Q: The target is the SCP2 domain-containing protein from Moraxella: MAQFLSQAWFDEVAALNAQSDELNLPPSLDSLVLNATVEQGTPTLLHLRGGKIHQGHTDDAVSTIIIDGDTLSNIIKTGDTSLAIEAFMMGKIRVDGDMSAVMALQSAKPSPEQKALFKQILAITEF

The starting minibinder is: QKPISRRDIYNTIRKITSRDIDGVPAERLIEMAVEELGPDAHPRDVRFILKGVAIQNFIDSFKKD

Folding the sequences together gives this model.
């Protein structure tokens, strides 16, 4: 178990990524590179590449999602997606950059492999 | 006439994006929403809410199966 967004958590995620084989994602999701900034005191930087979570920002990302840390934790813990749209309307979730990255998200169809990887990540995560 | 609310825009976009829209450009989705809502729906507001719905739909996709 590792605290969400801690260095130990990112180390565990990296280990899970390395154990994971091909995710078999559709091209739009497989090619997506997206930064995220999680704001809760000191900002935490991460990015999505090829359907996997990585620590830090990368300069070839097409967009950045900026999200309130408490909001992100609540969405993940509850699975209540209405919290996401509510947070977006209140400015607690912001998207900076290219609209094309956002469109890839809205038509995303995660593979069973990606869902399995994310379940493993959740299993080692402490909120 | 009464203004079109953000909830009206949200509901319309949720309906449109609940269909199989793979490969449909963002600008086409915005046009479809404006066609349904009427000319008082400003494309800028539609575009804003489309971003939020895209994030919501992404999260929803992990909950299925």
């Amino acid at each position: 178990m590792a605290q969400f967004l801690s260095q130990a958590w990112f180390d565990e995620v990296a280990a899970l990524n390395a154990q994971s084989d091909e995710l078999n994602l559709p091209p739009s999701l497989d090619s997506l590179v997206l930064n995220a900034t999680v704001e809760q005191g000191t900002p935490t930087l991460l990015h999505l590449r090829g359907g996997k979570i990585h620590q830090g920002h990368t300069d070839d990302a097409v967009s950045t999602i900026i999200i309130d840390g408490d909001t992100l934790s609540n969405i993940i813990k509850t699975g209540d997606t209405s919290l996401a749209i509510e947070a977006f309307m209140m400015g607690k979730i912001r998207v900076d950059g290219d609209m094309s990255a956002v469109m890839a998200l809205q038509s995303a169809k995660p593979s069973p492999e990606q869902k399995a990887l994310f379940k493993q990540i959740l299993a080692i995560t402490e909120f | 006439q009464k203004p079109i609310s953000r909830r009206d825009i949200y509901n319309t976009i949720r309906k449109i994006t609940s269909r199989d829209i793979d490969g449909v450009p963002a600008e086409r989705l915005i046009e479809m929403a404006v066609e349904e809502l009427g000319p008082d729906a400003h494309p800028r507001d539609v575009r804003f809410i489309l971003k939020g719905v895209a994030i919501q739909n992404f999260i929803d996709s992990f909950k299925k199966d």

A: All structures and binding outcomes here are computed, not measured.

Q: What does mutating the binder's Gln56 to Leu do?

A: Computed binding goes down. Gln56, in helix 3, lies against the target's Thr81 and Ile85 and hydrogen bonds to the Thr81 backbone. Leucine cannot make that bond, but the model cannot place this design reliably, so the cause is uncertain.

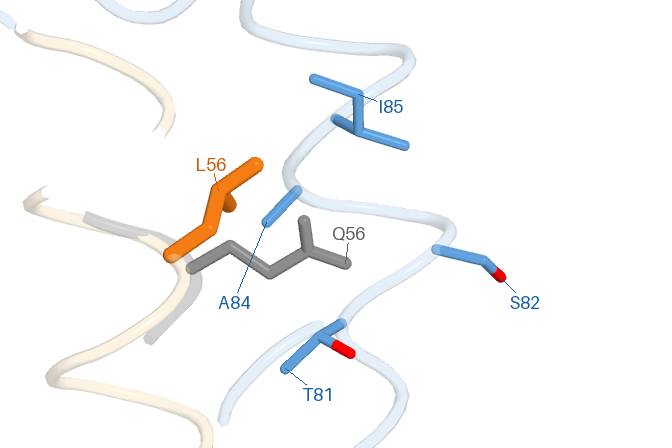
Gln56 to Leu near the target's Thr81 and Ile85, with the old side chain gray, the new one orange and target residues blue. The close-ups each come from a single predicted structure, whose polar contacts are dashed; the text follows the consensus of the predictions, so the two can differ.

Q: And Phe58 to Leu, on the same helix?

A: It comes out behind the template, our best design so far, in the prediction. Phenylalanine touches the target's Leu105 and Ala108, while leucine reaches only Leu105. The smaller side chain probably fills this nonpolar site less well.

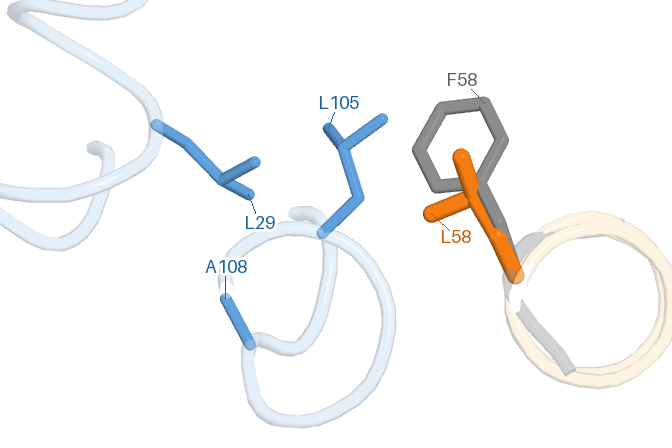
Phe58 to Leu, with the target's Leu29, Leu105 and Ala108.

Q: What about its neighbor, Asn57 to Tyr?

A: This design is a poorer predicted binder. Asparagine rests against the target's polar Gln106. With no dependable placement for the tyrosine design, the contacts offer no explanation.

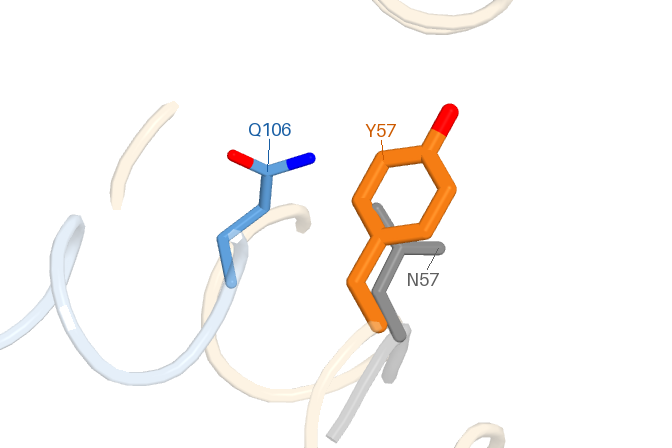
Asn57 to Tyr beside the target's Gln106.

Q: How does Ala26 to Val, in helix 2, fare with Asn57 to Gln?

A: The pair is predicted to destabilize the complex. Valine keeps alanine's contacts with the target's Met99 and Met103, but glutamine only grazes Gln106, and the binder's Asp60 loses its hydrogen bond to Thr81. Either mutation could be responsible.

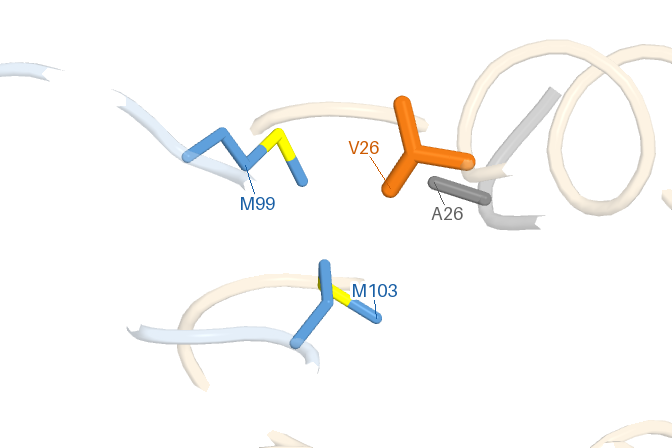
Ala26 to Val, with the target's Met99 and Met103.

Q: What happens with Phe48 to Thr, in helix 3?

A: Computed binding drops. Both side chains touch the target's Phe88, but small, polar threonine is presumably a poorer partner for an aromatic ring. The binder's Gln56 also loses its hydrogen bond to Thr81.

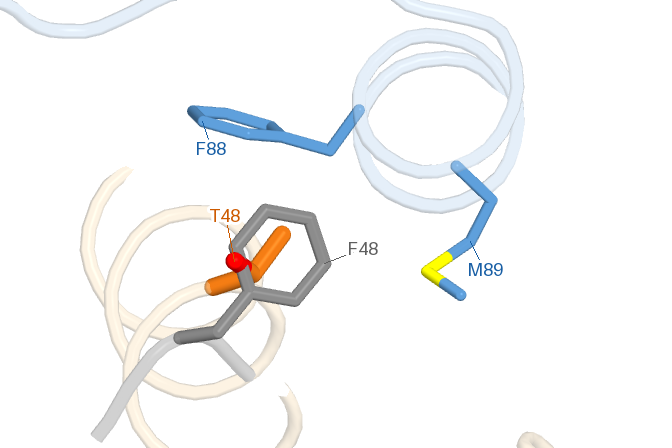
Phe48 to Thr, with the target's Phe88 and Met89.

Q: And Lys63 to Phe, at the end of that helix?

A: Computed binding goes up. Lysine hydrogen bonds to the backbone of the target's Gly79. Phenylalanine gives up that bond but stays against Gly79 and adds Ile76 and Phe118, so covering this hydrophobic patch seems worth more. This design becomes the template.

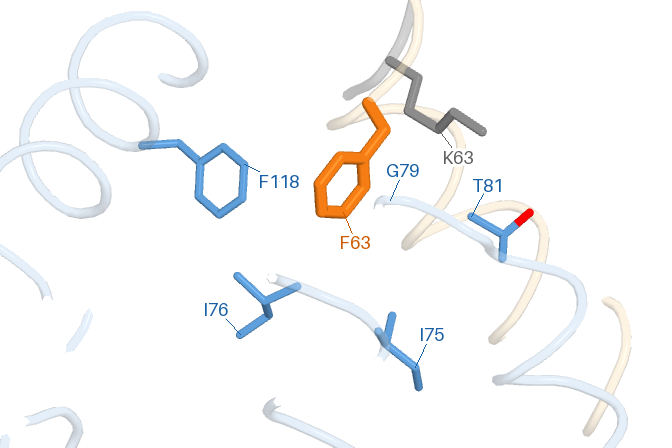
Lys63 to Phe, with the target's Ile76, Gly79 and Phe118.

Q: What does Ala54 to Pro do, in the middle of helix 3?

A: It comes out far behind in the prediction. Alanine touches only the target's Gln106, whereas proline adds Val102, Met103 and Leu105, and the binder's Arg7 gains a salt bridge to Glu86. However, the binder's Gln56 and Asp60 stop packing against Thr81. Proline lacks the backbone hydrogen a helix needs, so it may distort this one.

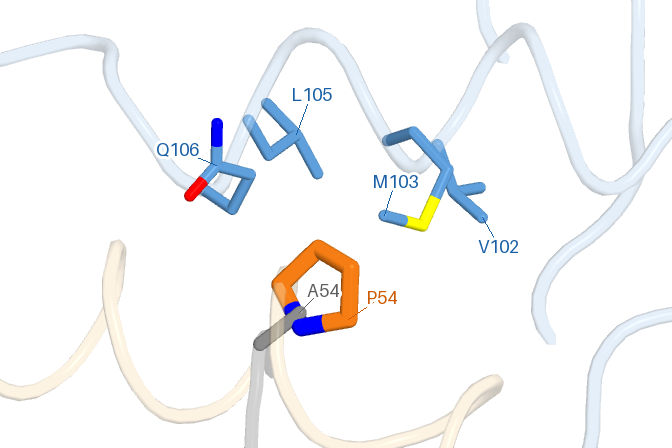
Ala54 to Pro, with the target's Val102, Met103, Leu105 and Gln106.

Q: How about Gln56 to Tyr?

A: The mutation is predicted to destabilize the complex. In this template glutamine touches the target's Thr81 and Ile85, while tyrosine keeps only Thr81. The binder's Lys51 also leaves Phe88, although Ile55 gains Ile93 and Val95. The ring may fit this spot less well.

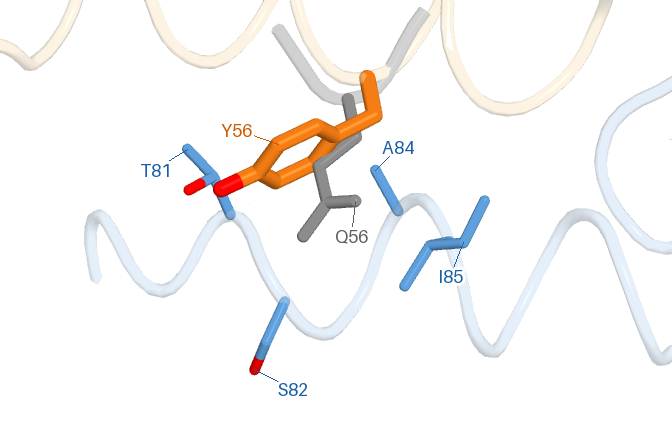
Gln56 to Tyr, with the target's Thr81 and Ile85.

Q: And Ala54 to Leu?

A: That gives a better predicted binder. Leucine trades alanine's contact with the target's Gln106 for Val102 and Met103, while the binder's Leu29 gains Met103 and Phe48 gains Met89. Unlike proline, leucine suits a helix, so it plausibly covers this nonpolar surface without strain. It joins Phe63 in the template.

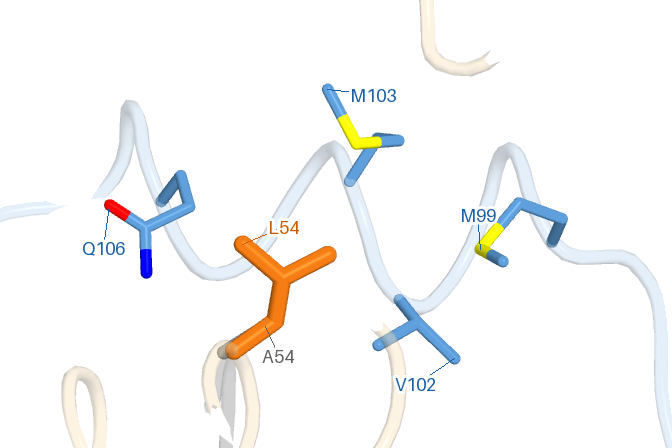
Ala54 to Leu, with the target's Val102, Met103 and Gln106.

Q: What about Gln56 to Tyr together with Asp65 to Asn?

A: In the prediction, they come out behind. Tyrosine again misses the target's Ile85, and the binder's Ile59 loses Thr81. At the binder's tail, aspartate and asparagine both merely brush Lys115. Tyrosine's earlier result makes it the likelier cause.

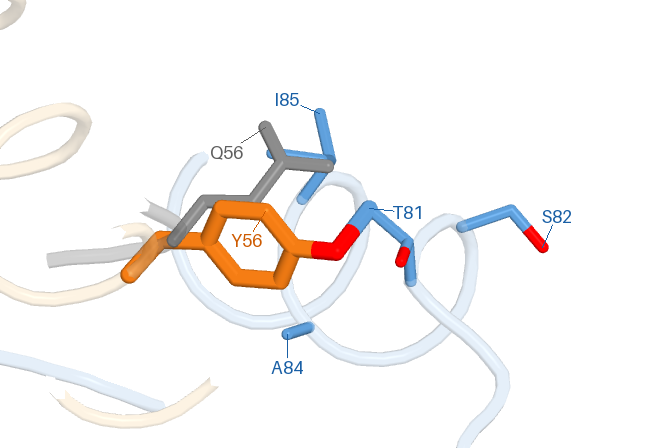
Gln56 to Tyr, with the target's Thr81 and Ile85.

Q: What does Phe62 to Trp do, late in helix 3?

A: Computed binding stays about level. Both rings lie against the target's Pro110, Gln114 and Phe118, so the site appears to accept either. The template keeps phenylalanine.

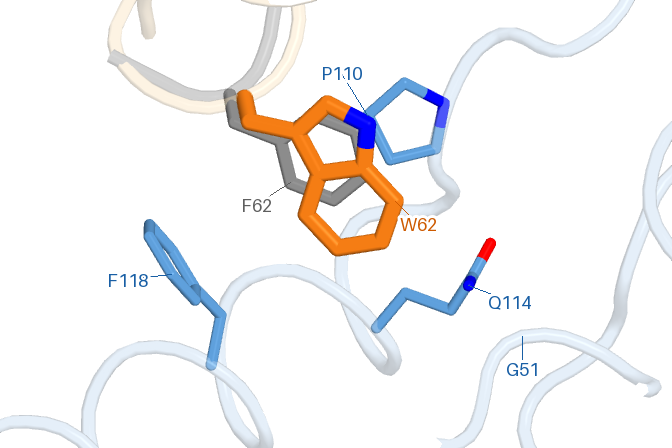
Phe62 to Trp, with the target's Pro110, Gln114 and Phe118.

Q: And Ile21 to Ala, in the loop before helix 2?

A: The design is a poorer predicted binder. Isoleucine's packing against the target's Gln106 gives way to a hydrogen bond from the binder's backbone, and the binder's Leu29 loses Met103. The new bond apparently does not make up for the missing bulk.

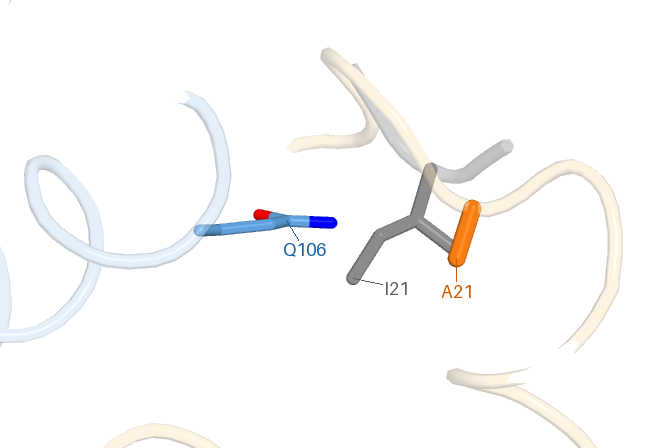
Ile21 to Ala beside the target's Gln106.

Q: How does Ile49 to Tyr, in helix 3, fare with Asp65 to Asn?

A: Computed binding falls sharply. In the template, Ile49 sits against the target's Met89 and Asp65 hardly reaches Lys115. The mutant has no trustworthy modelled position, leaving the cause open.

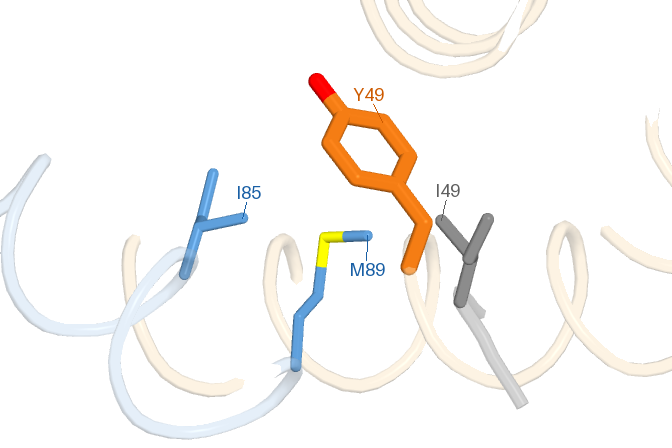
Ile49 to Tyr, with the target's Ile85 and Met89.

Q: What about Lys51 to Arg with Phe62 to Trp, both in helix 3?

A: Together they are predicted to stabilize the complex. Arginine keeps lysine's contacts with the target's Phe88 and Met99, and its branched tip adds hydrogen bonds to the backbone of Val95 and Gly97. Tryptophan adds the target's Gly51, while the binder's Phe58 gains Leu32 and Leu34. Tryptophan alone made little difference, which points to arginine or to the two cooperating. Both enter the template.

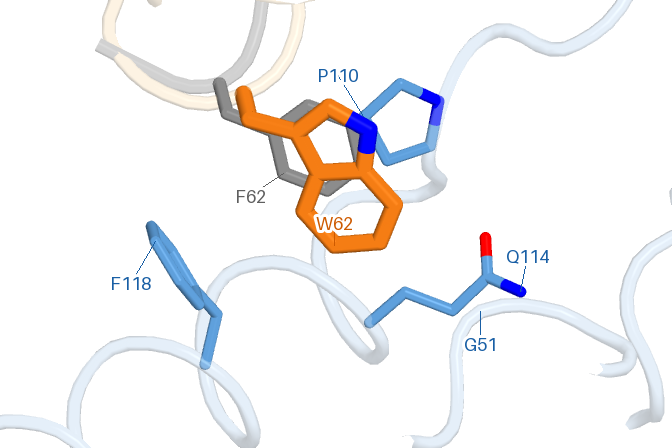
Phe62 to Trp, with the target's Gly51, Pro110, Gln114 and Phe118.

Q: And Ala26 to Val with Gln56 to Tyr?

A: This design lands far behind in the prediction. In the template, Ala26 touches the target's Met99 and Met103, and Gln56 hydrogen bonds to the Thr81 backbone. The mutant's placement is too uncertain to show what replaces these contacts or which mutation matters more.

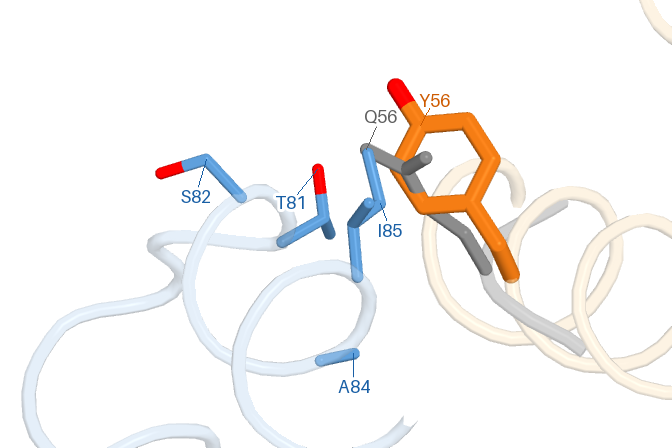
Gln56 to Tyr, with the target's Thr81 and Ile85.

Q: What do Phe48 to Arg and Leu50 to Met do in helix 3?

A: They make a much poorer predicted binder. Arginine keeps the target's Met89 and hydrogen bonds to its backbone, but loses Phe88. Methionine touches Met99, as leucine does. Farther along, the binder's Phe58 loses Leu32 and Leu34. Swapping a ring for a charge beside Phe88 is a plausible cause, though neither mutation appears alone.

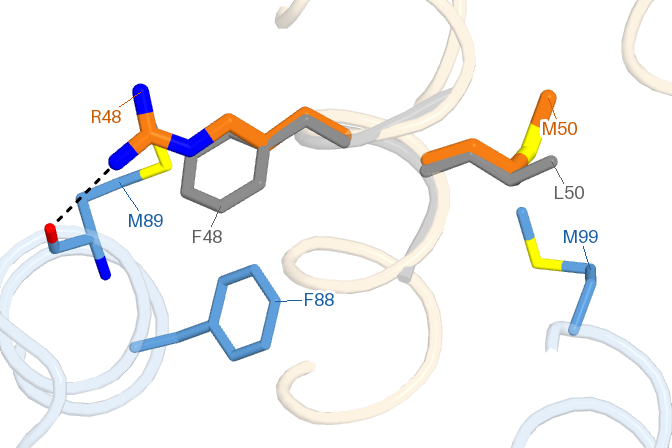
Phe48 to Arg and Leu50 to Met, with the target's Phe88, Met89 and Met99.

Q: Which design is best overall?

A: The one carrying Lys51 to Arg, Ala54 to Leu, Phe62 to Trp and Lys63 to Phe. It is a far better predicted binder than the start, with a confidently modelled interface: QKPISRRDIYNTIRKITSRDIDGVPAERLIEMAVEELGPDAHPRDVRFILRGVLIQNFIDSWFKD

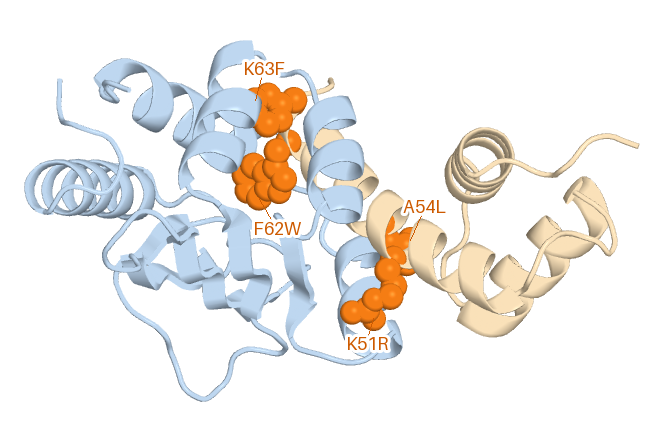
The final complex, with the target pale blue, the binder pale orange and side chains that differ from the start as orange spheres.

Q: What does this target want from a binder?

A: The predictions favor a largely hydrophobic face on helix 3. That means Phe48 against the target's Phe88 and Met89, Leu54 against Val102 and Met103, and Phe58 against Leu32, Leu34 and Leu105. Near the helix's end, they favor phenylalanine or tryptophan at 62 and phenylalanine at 63, both meeting the target's Phe118. Polar residues fit where they can bond to the target: Arg51 at the backbone of Val95 and Gly97, and Gln56 and Asp60 at Thr81.

They disfavor proline at 54, smaller side chains at 21, 48 and 58, leucine or tyrosine at 56, and tyrosine at 57. Arginine at 48 and tyrosine at 49 are also suspect, though each appears only alongside another mutation.